Fitting a nanobody to a molybdopterin synthase sulfur carrier subunit

This site on the Thermocladium molybdopterin synthase sulfur carrier subunit mixes aromatic and aliphatic side chains with acids, amides and backbone groups. A binder must cover the oily surface without burying polar atoms unpartnered. Structures and outcomes here are all computed, so each verdict is a prediction from a modelled interface.

Target: MRIKVWFLATLFNLAGDLWINMAVPDGATINDLLQAISNIKPAVIHAVMDGERLKRDYIITVNGRDIAFLSGSMTVLREGDEVAIFPSLILS

Starting nanobody: QVQLVESGGGSVQAGGSLRLSCAASGRTYRLTYVAWFRQAPGKERENVAVIEWSSGNTYYAESVKGRFTISRDNAKNTVYLQMNSLKPEDTAVYYCAAYEFERRGSSLKPTNDYWGQGTQVTVSS

Co-folded model of the target and the binder:
Amino acid sequence: MRIKVWFLATLFNLAGDLWINMAVPDGATINDLLQAISNIKPAVIHAVMDGERLKRDYIITVNGRDIAFLSGSMTVLREGDEVAIFPSLILS
Amino acid sequence: QVQLVESGGGSVQAGGSLRLSCAASGRTYRLTYVAWFRQAPGKERENVAVIEWSSGNTYYAESVKGRFTISRDNAKNTVYLQMNSLKPEDTAVYYCAAYEFERRGSSLKPTNDYWGQGTQVTVSS
Repeated sequence: MRIKVWFLATLFNLAGDLWINMAVPDGATINDLLQAISNIKPAVIHAVMDGERLKRDYIITVNGRDIAFLSGSMTVLREGDEVAIFPSLILS
Repeated sequence: QVQLVESGGGSVQAGGSLRLSCAASGRTYRLTYVAWFRQAPGKERENVAVIEWSSGNTYYAESVKGRFTISRDNAKNTVYLQMNSLKPEDTAVYYCAAYEFERRGSSLKPTNDYWGQGTQVTVSS
């Protein structure tokens, strides 16, 4: 399935892309997506992750909803979902 | 509804400068980002620069950092890309795109995108 991933604010500088389309297996989770991103944009993952946990300074949304209000890293993705990754400070 | 029109493209010798314009018409109060992209024939499109509409914060691809400057004129609803020290590898069709996001609490939802038709930039050696 195809997922659109946004790298907003300072993450644009690390990613080199404002957004990309990612191909992931059907039934993939946010954790699976993050692993797929790490293979092509490791600097982004190094900046936003502490081990397997998202740093508190960053937010991941699926279709605008913070995954903290979904199933976190185990949130299941669907075809055409839009995932955004950004520093939490851009919401203040 | 937002419409984007690029202008300012053309031919220039290496080391020269060009200024691209992306004029937006219509309501722009929900725009979050305006970006310049470029695409050379047979290549994937490349992100060049991004400006956050409300704050004026700017971000650049490494390949253009220090040579290109993105800016805005709120009164004219226009975004500019000043391109200095141009190189033949900068030859491409340049597109502007505008992205709306809806912000509610910790939510940042992409809603609409708009694209211009493109303007050709050719840099000869």

Numbering is sequential along each chain. Residues belong to the binder unless marked as the target's. The starting design is the first running best.

1. Problem: What does p.Glu52Leu + p.Tyr59His + p.Ser106Gln do? Tyr59, in CDR2, covers target Ala9, Thr10, Phe12 and Asn13; Glu52 and Ser106 only graze the target. Solution: The combination is predicted to be very harmful, and no reliable pose emerges. A smaller, more polar ring at 59 may cover that patch poorly.

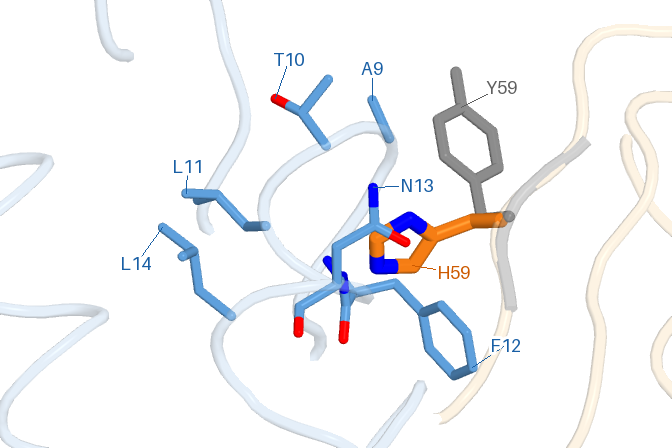
p.Tyr59His overlaid on the earlier pose near target Ala9, Thr10, Phe12 and Asn13, with the old side chain gray, the new orange and the target blue. Throughout, dashed lines are the polar contacts of just the one model drawn; a bond that most other predictions lack is treated as absent in the text.

2. Problem: How does p.Glu52Tyr + p.Arg103Gly + p.Ser107Val fare? Glu52 brushes target Ala9. In CDR3, Arg103 rests on target Leu91 and hydrogen-bonds to the target's Ile90 backbone, while Ser107 bonds to its Gly64 backbone. Solution: A much weaker binder is expected. The model cannot place it confidently; removing two hydrogen-bonding side chains may contribute.

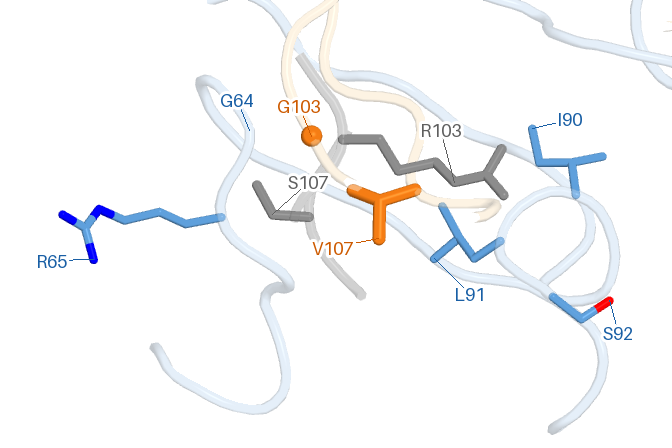
p.Ser107Val and p.Arg103Gly overlaid on the earlier pose near target Gly64, Ile90 and Leu91.

3. Problem: Consider p.Val50Leu + p.Ser106Arg + p.Ser107Gly. Val50, in CDR2, touches target Phe12 and Leu18, Ser106 skims target Asp66 and its neighbours, and Ser107 bonds to target Gly64. What follows? Solution: The changes are predicted to be beneficial, and this becomes the running best. Leu50 keeps both partners. Arg106 lies against target Ile59 and Leu91 and forms a salt bridge with target Asp66, plausibly outweighing the bond lost at 107.

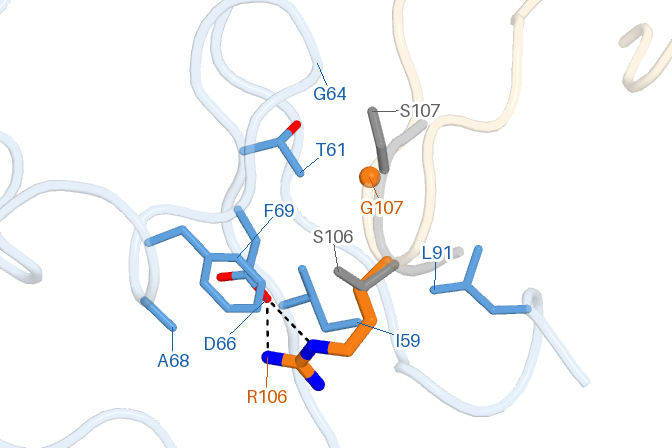
p.Ser106Arg and p.Ser107Gly with target Ile59, Gly64, Asp66 and Leu91.

4. Problem: What about p.Phe101Tyr + p.Lys109Ile, both in CDR3? Phe101 sits against target Trp6 and Leu8, and Lys109 against target Gly64. Solution: The pair is predicted to be strongly deleterious. No dependable pose remains to explain why, though a hydroxyl may suit the oily surroundings of 101 badly.

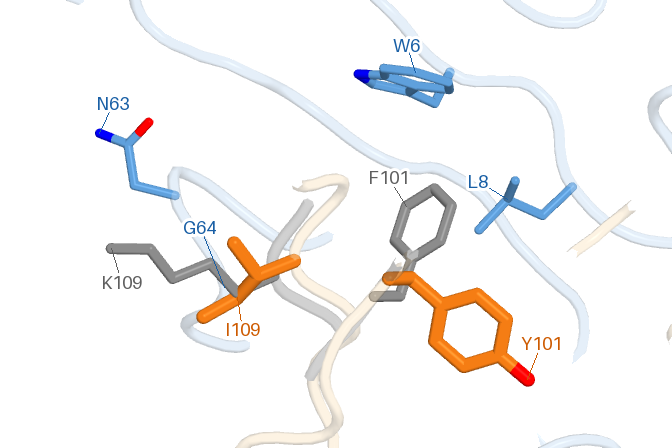
p.Phe101Tyr and p.Lys109Ile with target Trp6, Leu8, Asn63 and Gly64.

5. Problem: What comes of p.Tyr33Arg + p.Leu50Thr + p.Gly105Thr? Tyr33, in CDR1, contacts target Leu8, Leu50 meets target Phe12 and Leu18, and Gly105 grazes target Leu91. Solution: This mutant is expected to be a far weaker binder, and its placement is uncertain. Charged or polar groups at 33 and 50 probably mismatch their hydrophobic partners.

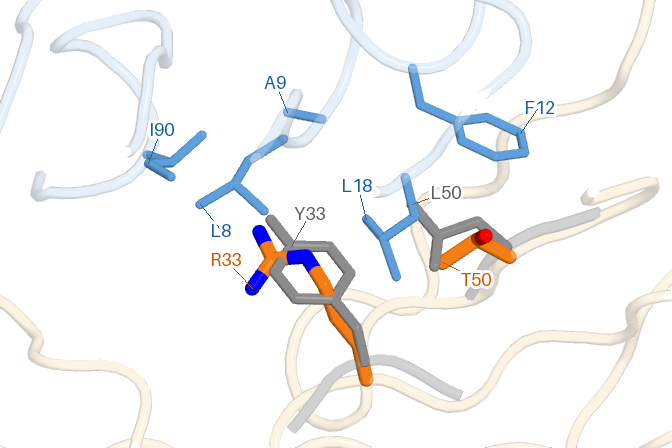
p.Tyr33Arg and p.Leu50Thr overlaid on the earlier pose near target Leu8, Phe12 and Leu18.

6. Problem: How does p.Arg104His + p.Arg106Val + p.Gly107Thr compare? Arg106 pairs with target Asp66; Arg104 and Gly107 lightly touch target Gly64. Solution: It is predicted to be very harmful and yields no trustworthy pose. Valine cannot form the salt bridge, and threonine may constrain the loop.

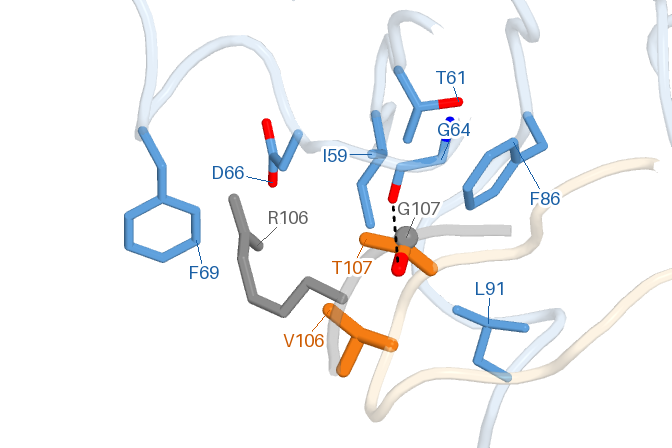
p.Arg106Val and p.Gly107Thr with target Ile59, Thr61, Gly64 and Asp66.

7. Problem: What does p.Ala35Pro + p.Leu50Phe + p.Phe101Ile do? Ala35 brushes target Leu18, Leu50 meets target Phe12 and Leu18, and Phe101 covers target Trp6 and Leu8. Solution: A much weaker binder is expected. Pro35 and Phe50 both contact target Leu18, but Ile101 loses target Trp6 and scarcely reaches Leu8, suggesting that the ring matters. Framework Asn47 also loses its bond to the target's Leu18 backbone.

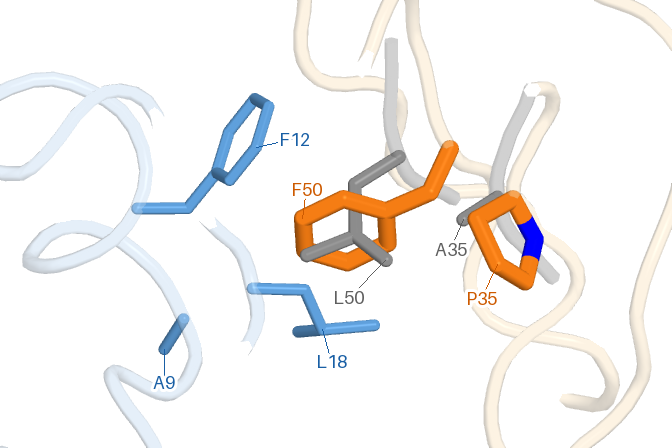
p.Leu50Phe and p.Ala35Pro with target Ala9, Phe12 and Leu18.

8. Problem: Take p.Arg103Lys + p.Leu108Ile. Arg103 now bonds to the target's Leu91 backbone, and Leu108 lies on target Phe86, Ile90 and Leu91. What results? Solution: The pair is predicted to be harmful. Lys103 bonds to the target's Ile90 backbone instead, and Ile108 adds contacts with target Leu8 and Thr61. Framework packing on target Trp19 and Asp17 recedes, but the contacts offer no clear explanation.

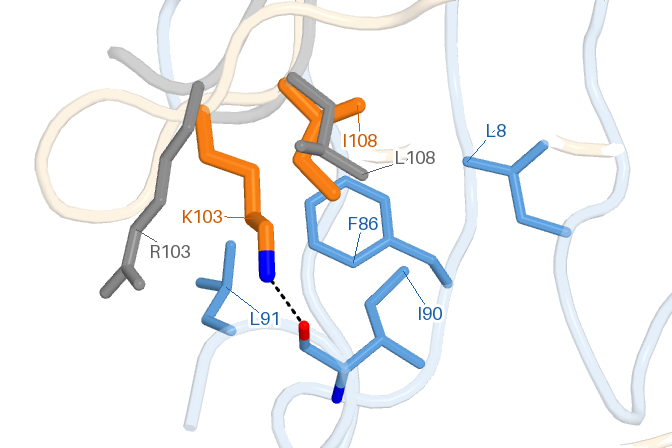
p.Leu108Ile and p.Arg103Lys with target Leu8, Phe86, Ile90 and Leu91.

9. Problem: How does p.Thr58Ala + p.Pro110His fare? Thr58, in CDR2, has no consistent partner; Pro110, in CDR3, touches target Trp6 and Glu82. Solution: This mutant is predicted to be helpful and becomes the running best. His110 keeps both contacts and adds a hydrogen bond to target Glu82, which proline cannot donate. That is the likelier cause, since Ala58 makes no lasting contact.

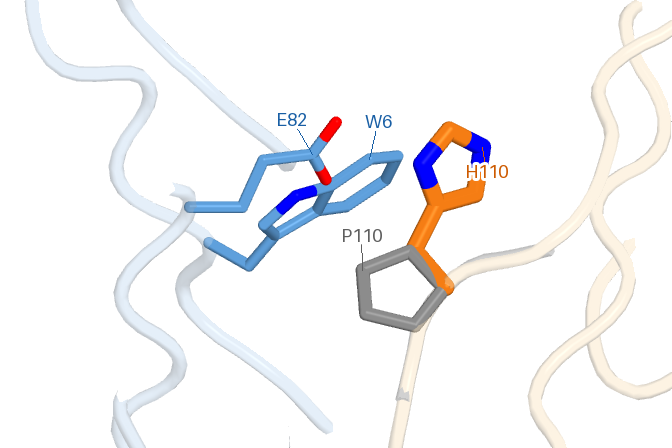
p.Pro110His with target Trp6 and Glu82.

10. Problem: What follows from p.Tyr33Leu + p.His110Tyr? Tyr33 rests on target Leu8, and His110 bonds to target Glu82. Solution: The changes are predicted to be highly deleterious. Leu33 hardly reaches its partner, Tyr110 packs without the hydrogen bond, and Tyr99 loses target Trp19. Tyrosine's hydroxyl may sit too far out to replace histidine's donor.

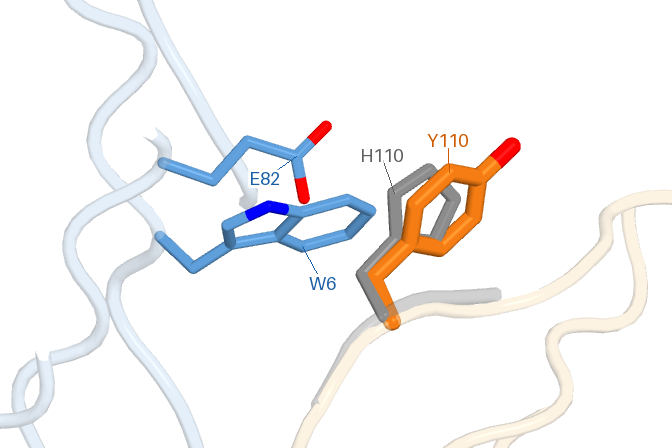
p.His110Tyr with target Trp6 and Glu82.

11. Problem: Consider p.Tyr33Phe + p.Tyr59Phe + p.Tyr99Trp. Tyr33 touches target Leu8, and Tyr59 the target's Ala9 to Asn13 patch. Tyr99, in CDR3, contacts target Trp6, Leu18 and Trp19, hydrogen-bonding to the last. What happens? Solution: Expect a far weaker binder. All three rings keep their packing partners, but the bond to target Trp19 disappears. That may be the cost, although three hydroxyls go at once.

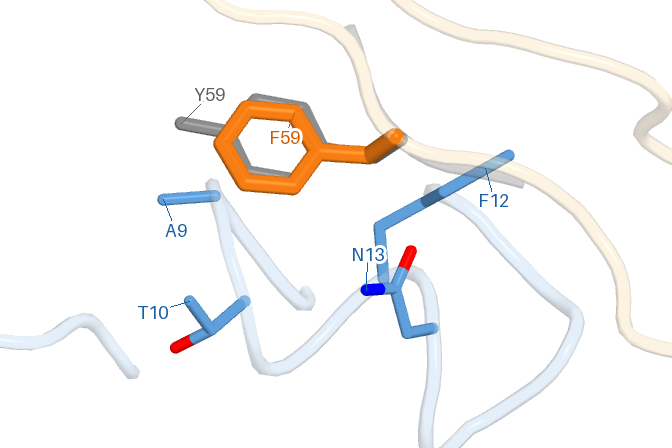
p.Tyr59Phe with target Ala9, Thr10, Phe12 and Asn13.

12. Problem: What does p.Tyr33Arg + p.Arg103Glu do? Tyr33 contacts target Leu8, and Arg103 both packs and hydrogen-bonds at target Leu91. Solution: It is predicted to be very harmful. Glu103 bonds to target Ser92 instead, Arg33 only skims target Leu8 and Ile90, and Tyr99 stops packing on target Trp19. The new bonds apparently cannot repay the lost packing.

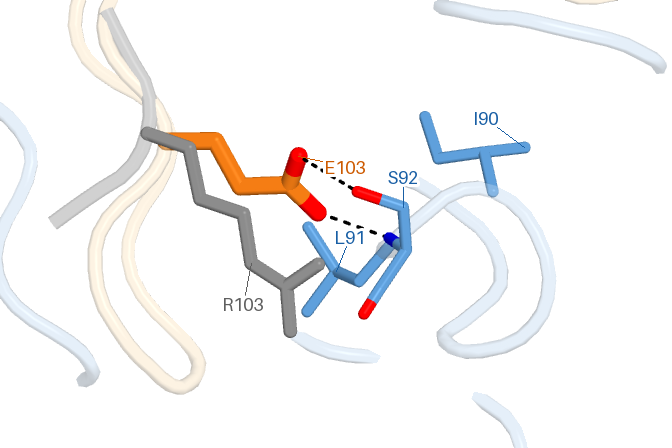
p.Arg103Glu with target Ile90, Leu91 and Ser92.

13. Problem: How does p.Leu50Val + p.Leu108Lys compare? Leu50 meets target Phe12 and Leu18; Leu108 now lies on target Phe86 and Ile90. Solution: The pair is predicted to be strongly deleterious. Val50 keeps both partners, but Lys108 retains only target Phe86, and Arg103 loses target Leu91. A charge probably suits this oily patch poorly.

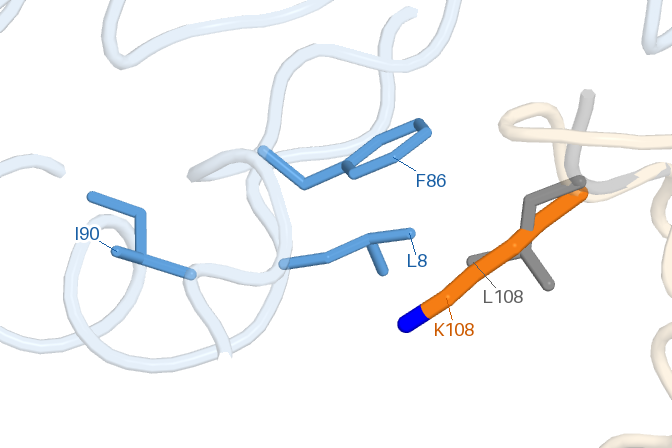
p.Leu108Lys with target Leu8, Phe86 and Ile90.

14. Problem: What about p.Tyr99Phe + p.Gly105Gln + p.Leu108Tyr? Tyr99 bonds to target Trp19, Gly105 grazes target Leu91, and Leu108 touches target Phe86 and Ile90. Solution: A much weaker binder is expected. Tyr108 adds target Leu91 and a bond to the target's Ile90 backbone, while Gln105 makes only glancing contacts. Phe99 cannot hydrogen-bond to target Trp19, echoing mutant 11, and His110 stops packing on target Glu82; these losses may dominate.

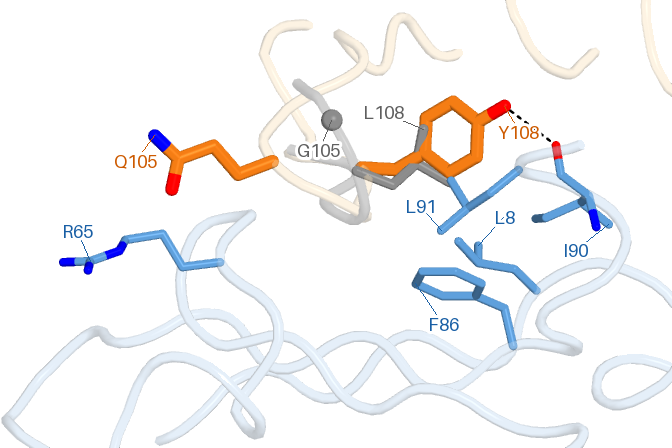
p.Leu108Tyr and p.Gly105Gln with target Arg65, Phe86, Ile90 and Leu91.

15. Problem: Take p.Leu50Val + p.Tyr59Arg + p.Arg106Tyr. Leu50 and Tyr59 share target Phe12, while Arg106 now lies on target Ile59 and Phe69 and pairs with its Asp66. What results? Solution: The mutant is predicted to be very harmful. Val50 loses target Leu18, Arg59 touches only target Phe12 and Gly16, and Tyr106 keeps only target Phe69. The salt bridge and Tyr60's backbone bond to target Asn13 vanish, probably loosening two separate parts of the interface.

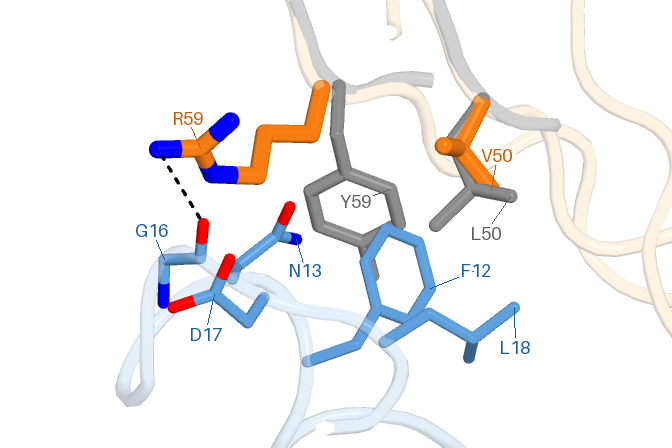
p.Tyr59Arg and p.Leu50Val near target Phe12, Asn13, Gly16 and Leu18, with the old binder overlaid on the new pose.

16. Problem: What comes of p.Tyr59Ser + p.Lys109Arg? Tyr59 covers target Ala9, Thr10, Phe12 and Asn13; Lys109 touches target Asn63 and Gly64. Solution: This is expected to be a far weaker binder. Arg109 keeps both partners, but Ser59 retains only target Phe12, and Tyr99 loses target Trp19. Serine seems too small for the patch.

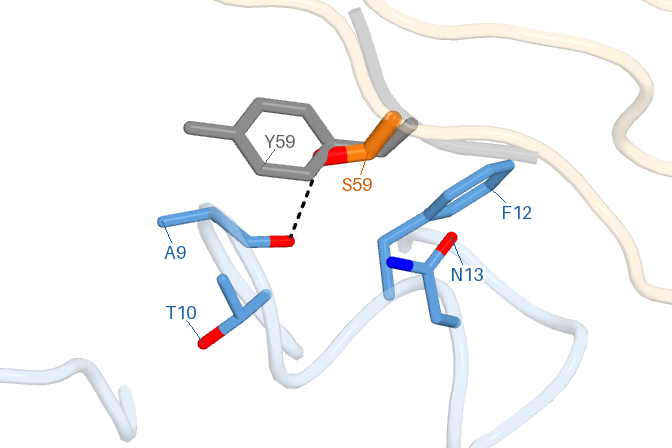
p.Tyr59Ser with target Ala9, Thr10, Phe12 and Asn13.

The overall best is mutant 9, carrying p.Val50Leu + p.Thr58Ala + p.Ser106Arg + p.Ser107Gly + p.Pro110His. It has a confidently modelled interface and is predicted to be a much stronger binder than the start.

Final nanobody: QVQLVESGGGSVQAGGSLRLSCAASGRTYRLTYVAWFRQAPGKERENVALIEWSSGNAYYAESVKGRFTISRDNAKNTVYLQMNSLKPEDTAVYYCAAYEFERRGRGLKHTNDYWGQGTQVTVSS

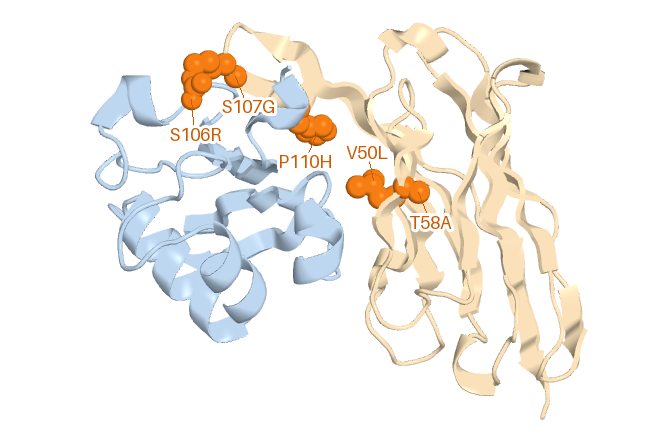
The final complex, with the target pale blue, the binder pale orange and side chains that differ from the start as orange spheres.

Because changes always came in groups, single-position preferences remain inferences. The predictions favor aromatic cover from Tyr33 and Phe101 over target Leu8, with Phe101 also on target Trp6, and from Tyr59 over the target's Ala9 to Asn13 patch. They favor leucine at 50 against target Phe12 and Leu18, and at 108 against target Phe86 and Ile90.

Around that packing, they favor well-placed polar groups: Tyr99 for target Trp19, Arg103 for the target's Leu91 backbone, Arg106 (beside a flexible Gly107) for target Asp66, and His110 for target Glu82. Framework Asn47 and Tyr60, never varied, bond to target Asp17, Leu18 and Asn13. The predictions argue against charges facing the oily patches, shrinking the aromatic rings, and giving up these polar links, even in exchange for extra contacts elsewhere.